How does a small protein hold on to a surface that is greasy in the middle and charged around the rim? Oily side chains suit the middle, but near the rim they meet charges and water. That is the problem posed by this site on a serine/threonine-protein phosphatase from Pentapetalae, the flowering-plant group to which the sequence is assigned. The binder is a 72-residue minibinder. Structures and outcomes alike are computed, not measured: models generate each interface, and scoring them gives the predicted effect on binding.

Target sequence: MLTCAEEPSMIEHDVWELIISIFVITSGDIHGQYSDLLRLFEYGGFPPKSNYLFLGDYVDRGKQSLETICLLLAYKIKYPENFFLLRGNHECASINRIYGFYDECKRRFNVKLWKAFTDCFNCLPVAALVDDKILCMHGGLSPELNNLDQIRSLPRPTAIPDTGLLCDLLWSDPGKDVKDGNE

Starting binder sequence: MIDIKFKIVERFTNSDGGTIVKVEFEAKDPDNPDAETRKATMPMQFDADEDEEEIEEILELFADVMESVLNQ

The two are predicted to dock like this:
Amino acid sequence: MLTCAEEPSMIEHDVWELIISIFVITSGDIHGQYSDLLRLFEYGGFPPKSNYLFLGDYVDRGKQSLETICLLLAYKIKYPENFFLLRGNHECASINRIYGFYDECKRRFNVKLWKAFTDCFNCLPVAALVDDKILCMHGGLSPELNNLDQIRSLPRPTAIPDTGLLCDLLWSDPGKDVKDGNE
Amino acid sequence: MIDIKFKIVERFTNSDGGTIVKVEFEAKDPDNPDAETRKATMPMQFDADEDEEEIEEILELFADVMESVLNQ
């Protein structure tokens, strides 16, 4: 049950999209490459010197997914108005069960930890609107996307479907669809 | 050394029957007293079959692991 005055879209807004009105550095895939993340911060400025929007895919493939995601979450905790994290397709249990993160969690700690990260990842927003103009997302535009309210109206999923708007936002090729607030 | 603490500040049920909790995390750096303690509330979604005790155990594990990883 919501704890404040009831508004039908409040939980969807809190989970599905970010509204960002400050200048941010945007960054794409990291995939457990912790030294690359540290190098990005050395170059762009460690929080809070610079503000950041990360577009997902923090885990899998690289050797230090835990260091990567833990540092990003710690900065989100410490600087919540200056540090923003979107959900990528690898922030999903069915994918990161296969491509390295589950194994890293199990080897260094336990499977309960992997489940805890799944619970966190399920709440990451899937899109951000920067300066009311620039729509940012991990994947790209969907043929089904006609207006931004469709993103707000997505049912709250615990899993990512095989087709449709949410799948397209996460699985489309990033970087091809950087547009100022449409499509 | 970074200390991570948490407290659940709100609960509600999503449309799938799962539980969303708003968790207030606090990160302290006792070695840097000028870096004031900051608090952030993050939503976390738990499955419908996870009871309150399991949610608290998972949050404790999460905070402990973040401390362990960030302090090495």

On the target, helix residues such as Leu71, Leu73, Ala74, Ile77, Phe109, Leu113 and Cys120 form the greasy part, while Glu67, Lys78, Lys112 and Asp119 bring charge. The binder covers them with strands 2 and 3 and one long helix. Each trial changes the parent, meaning the best design so far, which at first is the starting design.

## Trial 1: position 61

Is the p.Leu61Gln variant predicted to be an improvement over the parent for binding the target?

Result: No, it is a predicted step backward, and the parent stays. Leu61 sits on the binder's helix, against the target's Lys112 and Leu113. Gln61 has no confidently modelled position there. A plausible reason is that a polar side chain gives up greasy contact with Leu113.

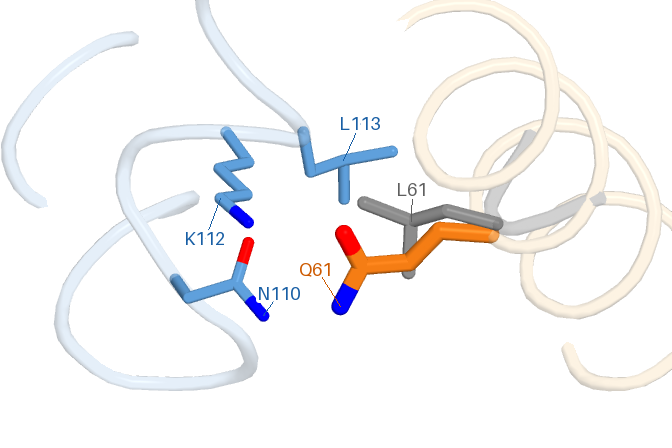
The p.Leu61Gln replacement, with the old side chain in gray, the new one in orange, and the target's Asn110, Lys112 and Leu113 in blue. Each close-up shows one of several predicted models, with close polar atoms joined by dashes; the text goes by what most predictions agree on, which may be fewer bonds.

## Trial 2: positions 20 and 69

Is the p.Ile20Leu/Val69Ile variant predicted to be the better binder here?

Result: Yes, predicted better, and both replacements enter the parent. On strand 2, Ile20 only grazes the target's Arg156, whereas Leu20 rests against Met10 and Pro157. On the helix, Val69 already meets Glu67, Cys70 and Phe109, and the longer Ile69 adds Leu66. Binder Leu70 also gains Ala74. Extra greasy contact probably helps, but the pair is tested together, so neither earns the credit alone.

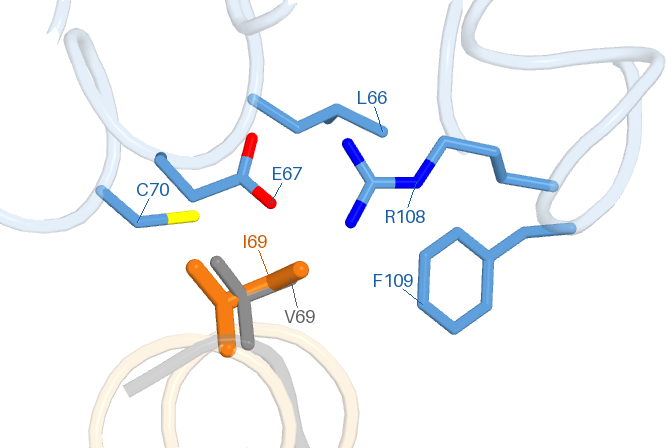
The p.Val69Ile replacement beside the target's Leu66, Glu67, Cys70, Arg108 and Phe109.

## Trial 3: position 20

Would you expect p.Leu20Trp to destabilise the binder–target complex?

Result: Yes, the complex is likely destabilised, and the parent stays. Trp20 still touches the target's Met10 and Pro157, as Leu20 does. The losses lie on strand 3: Met44 leaves Asp119, and the backbone hydrogen bond between Gln45 and Asp119 disappears. Perhaps the bulky ring is accommodated only at its neighbours' expense.

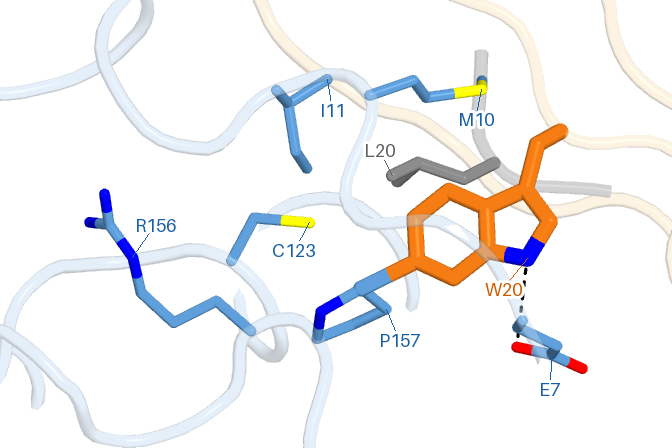
The p.Leu20Trp replacement near the target's Glu7, Met10, Ile11, Cys123, Arg156 and Pro157.

## Trial 4: position 58

Where does the p.Ile58Ser variant stand relative to the parent in predicted binding?

Result: Well ahead of the parent, by a large predicted margin, so Ser58 is carried forward. Ile58, on the helix, lies against the target's Ala116. Ser58 makes only light contact with Ala116 and Lys112, and binder Met42 loses Ile77. So the gain doesn't come from more contact. One inference is that a small polar side chain is more at ease than an oily one beside charged Lys112.

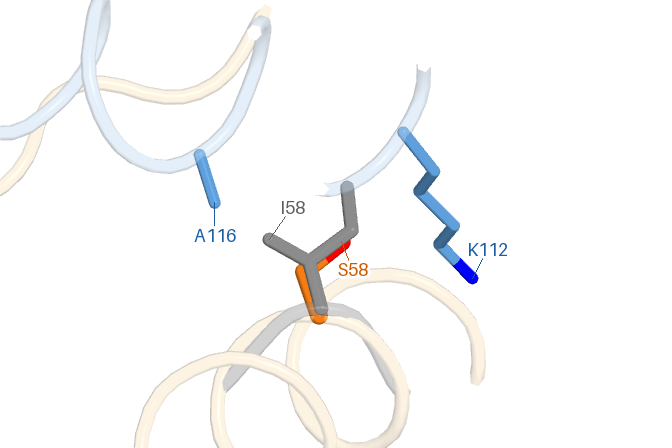
The p.Ile58Ser replacement beside the target's Lys112 and Ala116.

## Trial 5: positions 27 and 70

Is the p.Ala27Val/Leu70Ala variant predicted to be an improvement over the parent for binding the target?

Result: No, it is predicted to be on par, and the parent stays. On strand 2, Val27 settles against the target's Ile77, which Ala27 only brushes. On the helix, Ala70 gives up Leu70's contacts with Cys70, Leu71 and Ala74, and binder Met66 also loses Ala74. A gain at one end may offset a loss at the other, though the pair can't show this.

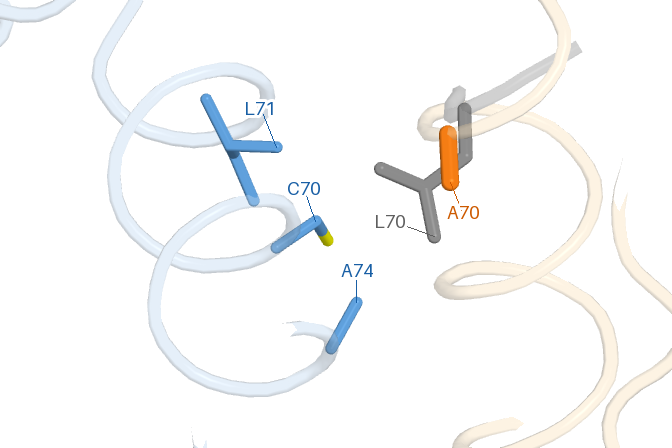
The p.Leu70Ala replacement facing the target's Cys70, Leu71 and Ala74.

## Trial 6: position 38

Is the p.Arg38Trp variant predicted to be the better binder here?

Result: No, predicted worse, and the parent stays. Arg38, on strand 3, touches the target's Lys78 and Pro80. Trp38 keeps Lys78 but loses Pro80. The lost contact fits the decline, but it is a thin explanation, since removing a positive charge from beside Lys78 could have been expected to help.

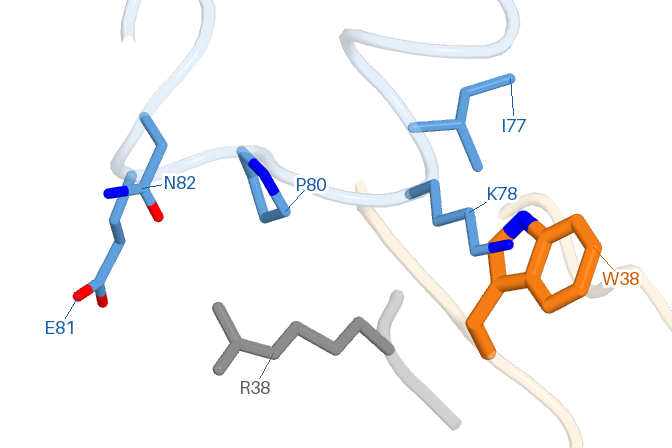
The p.Arg38Trp replacement near the target's Ile77, Lys78, Pro80, Glu81 and Asn82.

## Trial 7: positions 45 and 58

Would you expect p.Gln45Val/Ser58Pro to destabilise the binder–target complex?

Result: Yes, the complex is likely destabilised, and heavily; the parent stays. Gln45, on strand 3, shares a backbone hydrogen bond with the target's Asp119, while Ser58 lies lightly near Lys112 and Ala116. Neither Val45 nor Pro58 is placed with confidence. Proline fits poorly within a helix, which may contribute, but the two effects can't be separated.

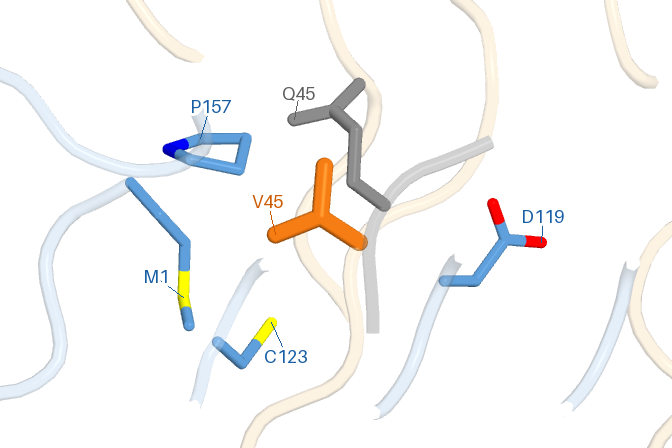
The p.Gln45Val replacement near the target's Met1, Asp119, Cys123 and Pro157.

## Trial 8: positions 13 and 27

Where does the p.Thr13Arg/Ala27Ile variant stand relative to the parent in predicted binding?

Result: Ahead of the parent, and both replacements are carried forward. Position 13, on strand 1, has no lasting contact with the target before or after. At position 27, Ala27 merely brushes Ile77, while Ile27 reaches Ala74, Ile77 and Lys78, though binder Met66 loses Ala74. The contacts point to a better-filled greasy patch at 27, but Arg13's share remains unknown.

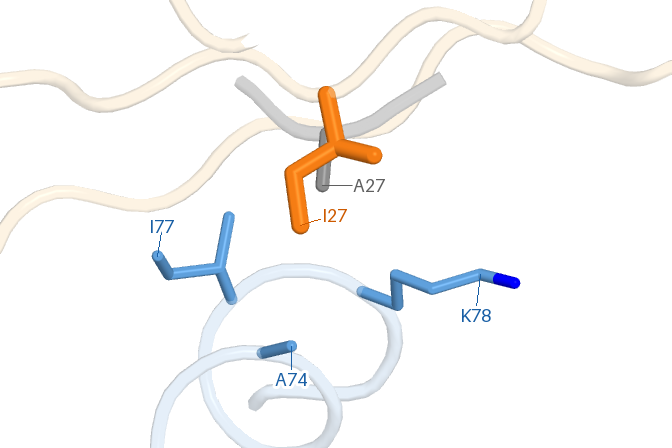
The p.Ala27Ile replacement against the target's Ala74, Ile77 and Lys78.

## Trial 9: positions 16 and 44

Is the p.Asp16Gln/Met44Phe variant predicted to be an improvement over the parent for binding the target?

Result: No, it is predicted to be level, and the parent stays. Asp16, in a loop, has a faint contact with the target's Thr158 that Gln16 loses. On strand 3, Phe44 meets Asp119 and Cys120 just as Met44 does. Both side chains are large and greasy, which may be why little changes.

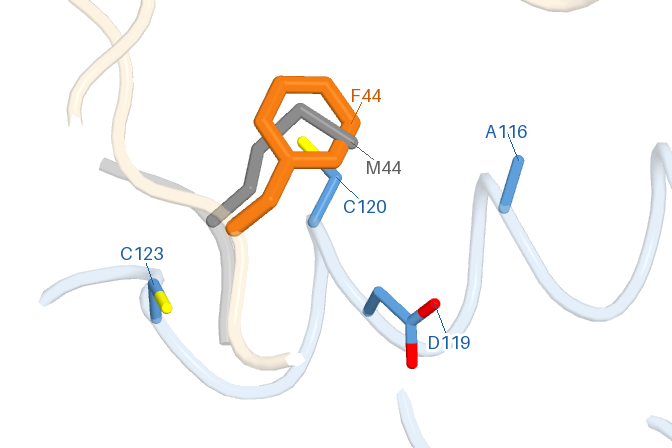
The p.Met44Phe replacement near the target's Ala116, Asp119, Cys120 and Cys123.

## Trial 10: positions 20 and 43

Is the p.Leu20Ile/Pro43Met variant predicted to be the better binder here?

Result: No, predicted far worse, and the parent stays. Leu20 now lies against the target's Arg156; Ile20 shifts to Pro157. On strand 3, Met43 keeps Pro43's contact with Cys123, and binder Met66 even gains Ala74. These contacts don't explain so large a fall, nor show which replacement matters more.

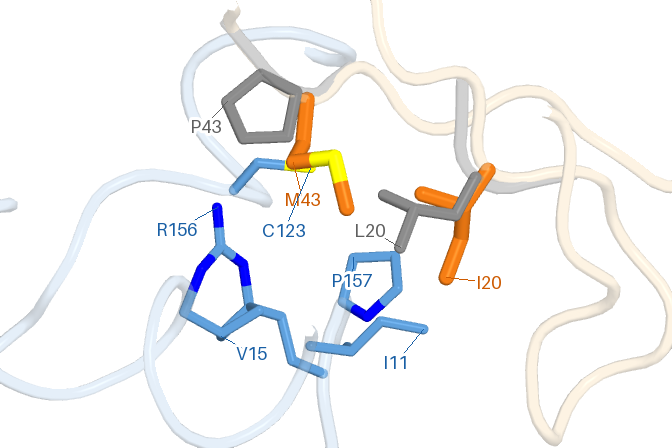
The p.Leu20Ile/Pro43Met replacements near the target's Ile11, Val15, Cys123, Arg156 and Pro157.

## Trial 11: positions 46 and 66

Would you expect p.Phe46Tyr/Met66Glu to destabilise the binder–target complex?

Result: Yes, the complex is likely destabilised, and the parent stays. Tyr46 keeps Phe46's contact with the target's Asp119. On the helix, Met66 touches Cys70 and Leu73; Glu66 keeps Cys70, loses Leu73, and forms a hydrogen bond to the backbone of Ala74. Binder Phe62 picks up Leu73, while Met44 loses Asp119. A negative charge among greasy residues is a likely cost, though Tyr46 may share the blame.

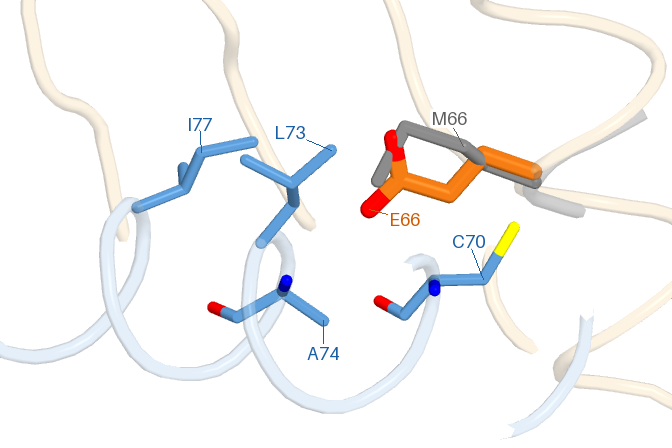
The p.Met66Glu replacement near the target's Cys70, Leu73, Ala74 and Ile77.

## Trial 12: position 12

Where does the p.Phe12Tyr variant stand relative to the parent in predicted binding?

Result: Level with the parent, which stays. Phe12, on strand 1, rests against the target's Glu7 and Pro8. Tyr12 holds no lasting contact, while binder Met66 gains Ala74. The level result suggests that the contact at position 12 contributes little.

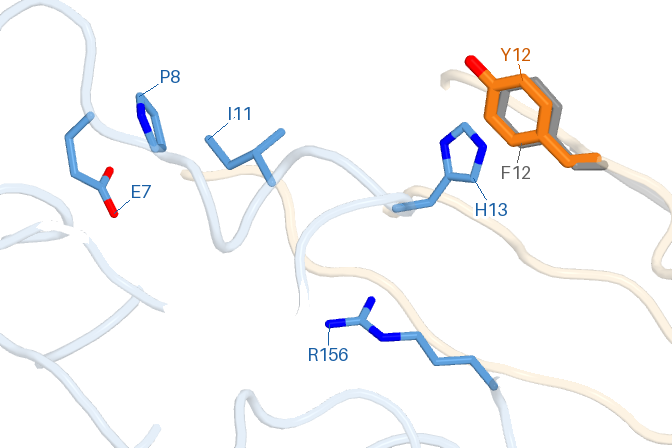
The p.Phe12Tyr replacement near the target's Glu7, Pro8, Ile11, His13 and Arg156.

## Trial 13: positions 38 and 43

Is the p.Arg38Trp/Pro43Leu variant predicted to be an improvement over the parent for binding the target?

Result: No, it is a large predicted step backward, and the parent stays. Trp38 keeps Arg38's contacts with the target's Lys78 and Tyr79. Leu43 keeps Cys123 and adds Val15. Binder Met66 gains Ala74, while Ile27 loses Lys78. The contacts hardly account for the drop. Trp38 is also predicted worse alone, in an earlier parent, so it may carry part of the loss.

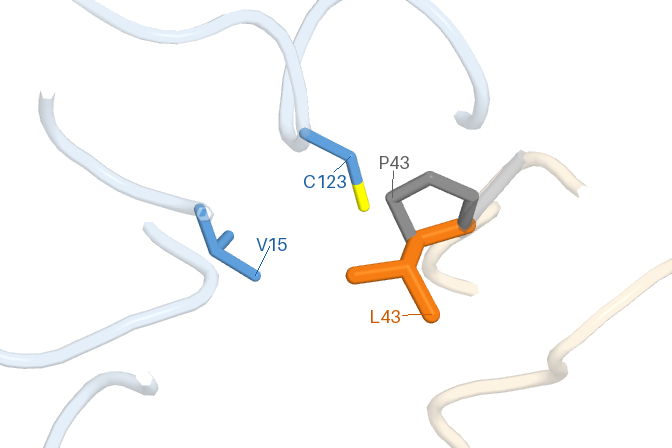
The p.Pro43Leu replacement beside the target's Val15 and Cys123.

## Trial 14: positions 20 and 43

Is the p.Leu20Asp/Pro43Phe variant predicted to be the better binder here?

Result: No, predicted far worse, and the parent stays. Asp20 only skims the target's Arg156, where Leu20 has firmer contact, and Phe43 keeps Cys123. Elsewhere there are gains: binder Asp29 forms a salt bridge with Lys78, Gln45 meets Asn122, and Phe62 meets Leu73. Losing a greasy side chain at 20 may hurt, but Phe43 can't be ruled out as the cause.

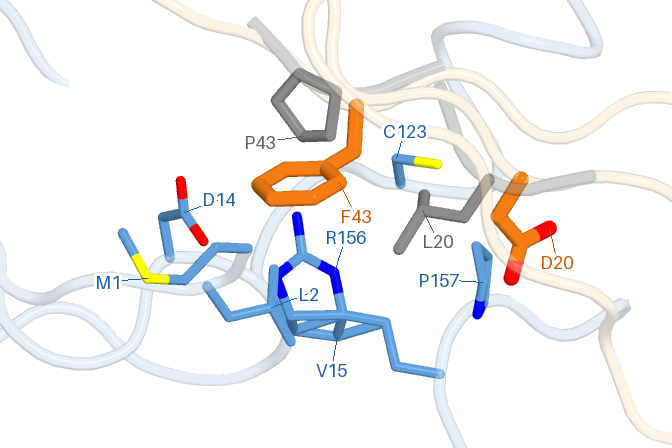
The p.Leu20Asp/Pro43Phe replacements near the target's Met1, Leu2, Asp14, Val15, Cys123, Arg156 and Pro157.

## Trial 15: positions 12 and 44

Would you expect p.Phe12Tyr/Met44Lys to destabilise the binder–target complex?

Result: Yes, the complex is likely strongly destabilised, and the parent stays. Tyr12 now touches the target's Ala5 and Ile11. Lys44 keeps Asp119 and hydrogen-bonds to the backbone of Ala116, but loses Cys120. Binder Phe62 also loses Cys120, and Gln72 its hydrogen bond to Glu67, though Met66 gains Ala74. Since Tyr12 alone is predicted level in this same parent, Lys44 probably accounts for most of the loss: its charge is a poor substitute for Met44's greasy contact.

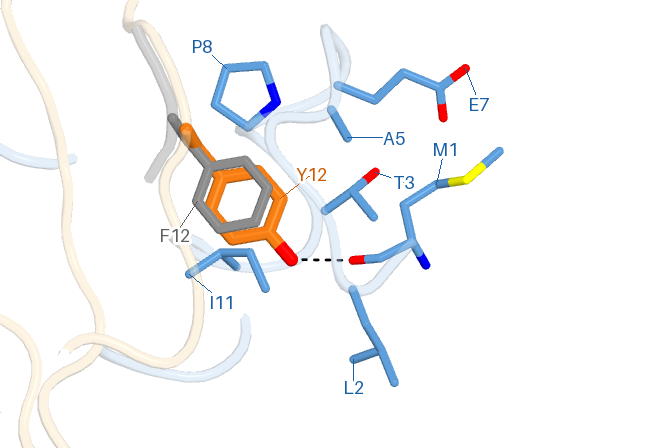
The p.Phe12Tyr replacement near the target's Met1, Leu2, Thr3, Ala5, Glu7, Pro8 and Ile11.

## Trial 16: positions 43 and 45

Where does the p.Pro43Met/Gln45Met variant stand relative to the parent in predicted binding?

Result: Far behind the parent, which stays. Met43 keeps the contact with the target's Cys123. Met45 keeps the backbone hydrogen bond with Asp119 and adds Pro157, and binder Met66 gains Ala74. On contacts alone this looks no poorer, so the cause of the fall stays open.

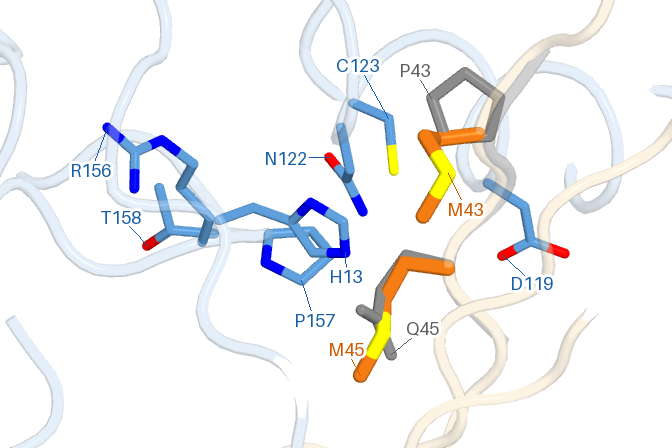
The p.Pro43Met/Gln45Met replacements near the target's His13, Asp119, Asn122, Cys123, Arg156, Pro157 and Thr158.

## Trial 17: positions 10 and 72

Is the p.Glu10Leu/Gln72Trp variant predicted to be an improvement over the parent for binding the target?

Result: No, it is a large predicted step backward, and the parent stays. Glu10, on strand 1, has no lasting contact; Leu10 touches the target's Leu2. At the binder's far end, Trp72 loses Gln72's hydrogen bond to Glu67. Binder Phe62 loses Cys120, while Met66 gains Ala74. The lost hydrogen bond may matter, but the two replacements can't be told apart.

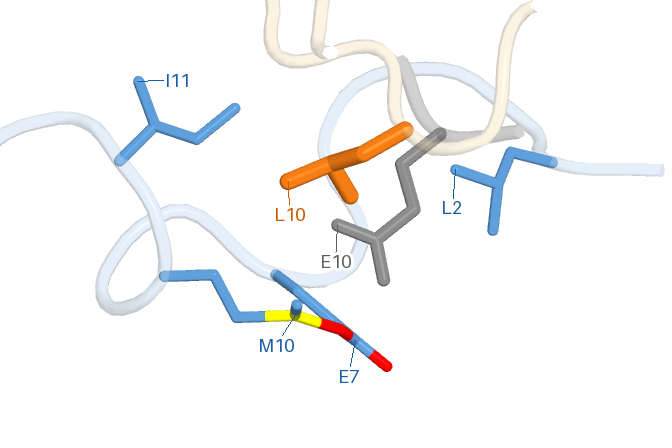
The p.Glu10Leu replacement near the target's Leu2, Glu7, Met10 and Ile11.

## The best design and what this target wants

The overall best is the variant from Trial 8, predicted far better than the starting design. It carries p.Thr13Arg/Ile20Leu/Ala27Ile/Ile58Ser/Val69Ile.

Final binder sequence: MIDIKFKIVERFRNSDGGTLVKVEFEIKDPDNPDAETRKATMPMQFDADEDEEEIEESLELFADVMESILNQ

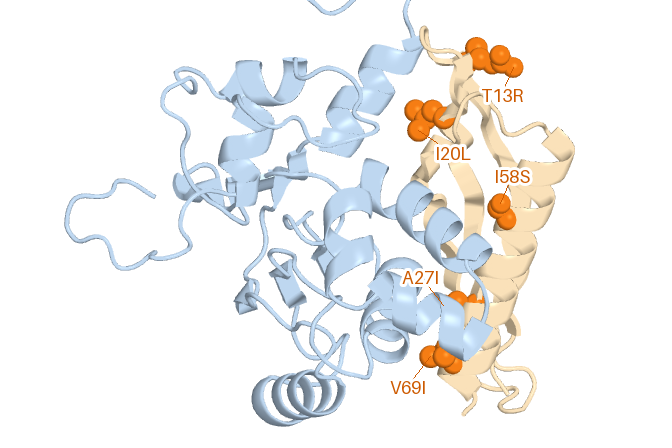
The whole final complex, with the target in pale blue, the binder in pale orange, and the side chains that differ from the start as orange spheres.

The predictions favor a greasy core with polar edges. On the binder's helix, Leu61, Phe62, Val65, Met66 and Ile69 cover the target's oily surface around Cys70, Phe109, Leu113 and Cys120. Leu61 is clearly preferred to Gln, and a charge at 66 looks unwise, though Glu66 is tried only alongside Tyr46. On the strands, position 27 seems to reward a branched, greasy side chain against Ile77, with Arg13's part unresolved. Position 44 appears to accept Met or Phe but not Lys.

Size and polarity matter at the edges. Ser58 is the clearest single gain, so small and polar suits the spot near Lys112. Leu is the best-supported choice at 20, where Trp fails alone; Ile and Asp fare badly only in company with changes at 43. Arg38 is preferred to Trp. Pro43 is best left alone: every variant that replaces it is predicted far worse, though never in isolation. Position 12 tolerates Tyr, and 70 may tolerate Ala.

The broader lesson is that contacts are a guide, not a tally. Ser58 touches less and is predicted far better, while several variants that keep or add contacts are predicted far worse.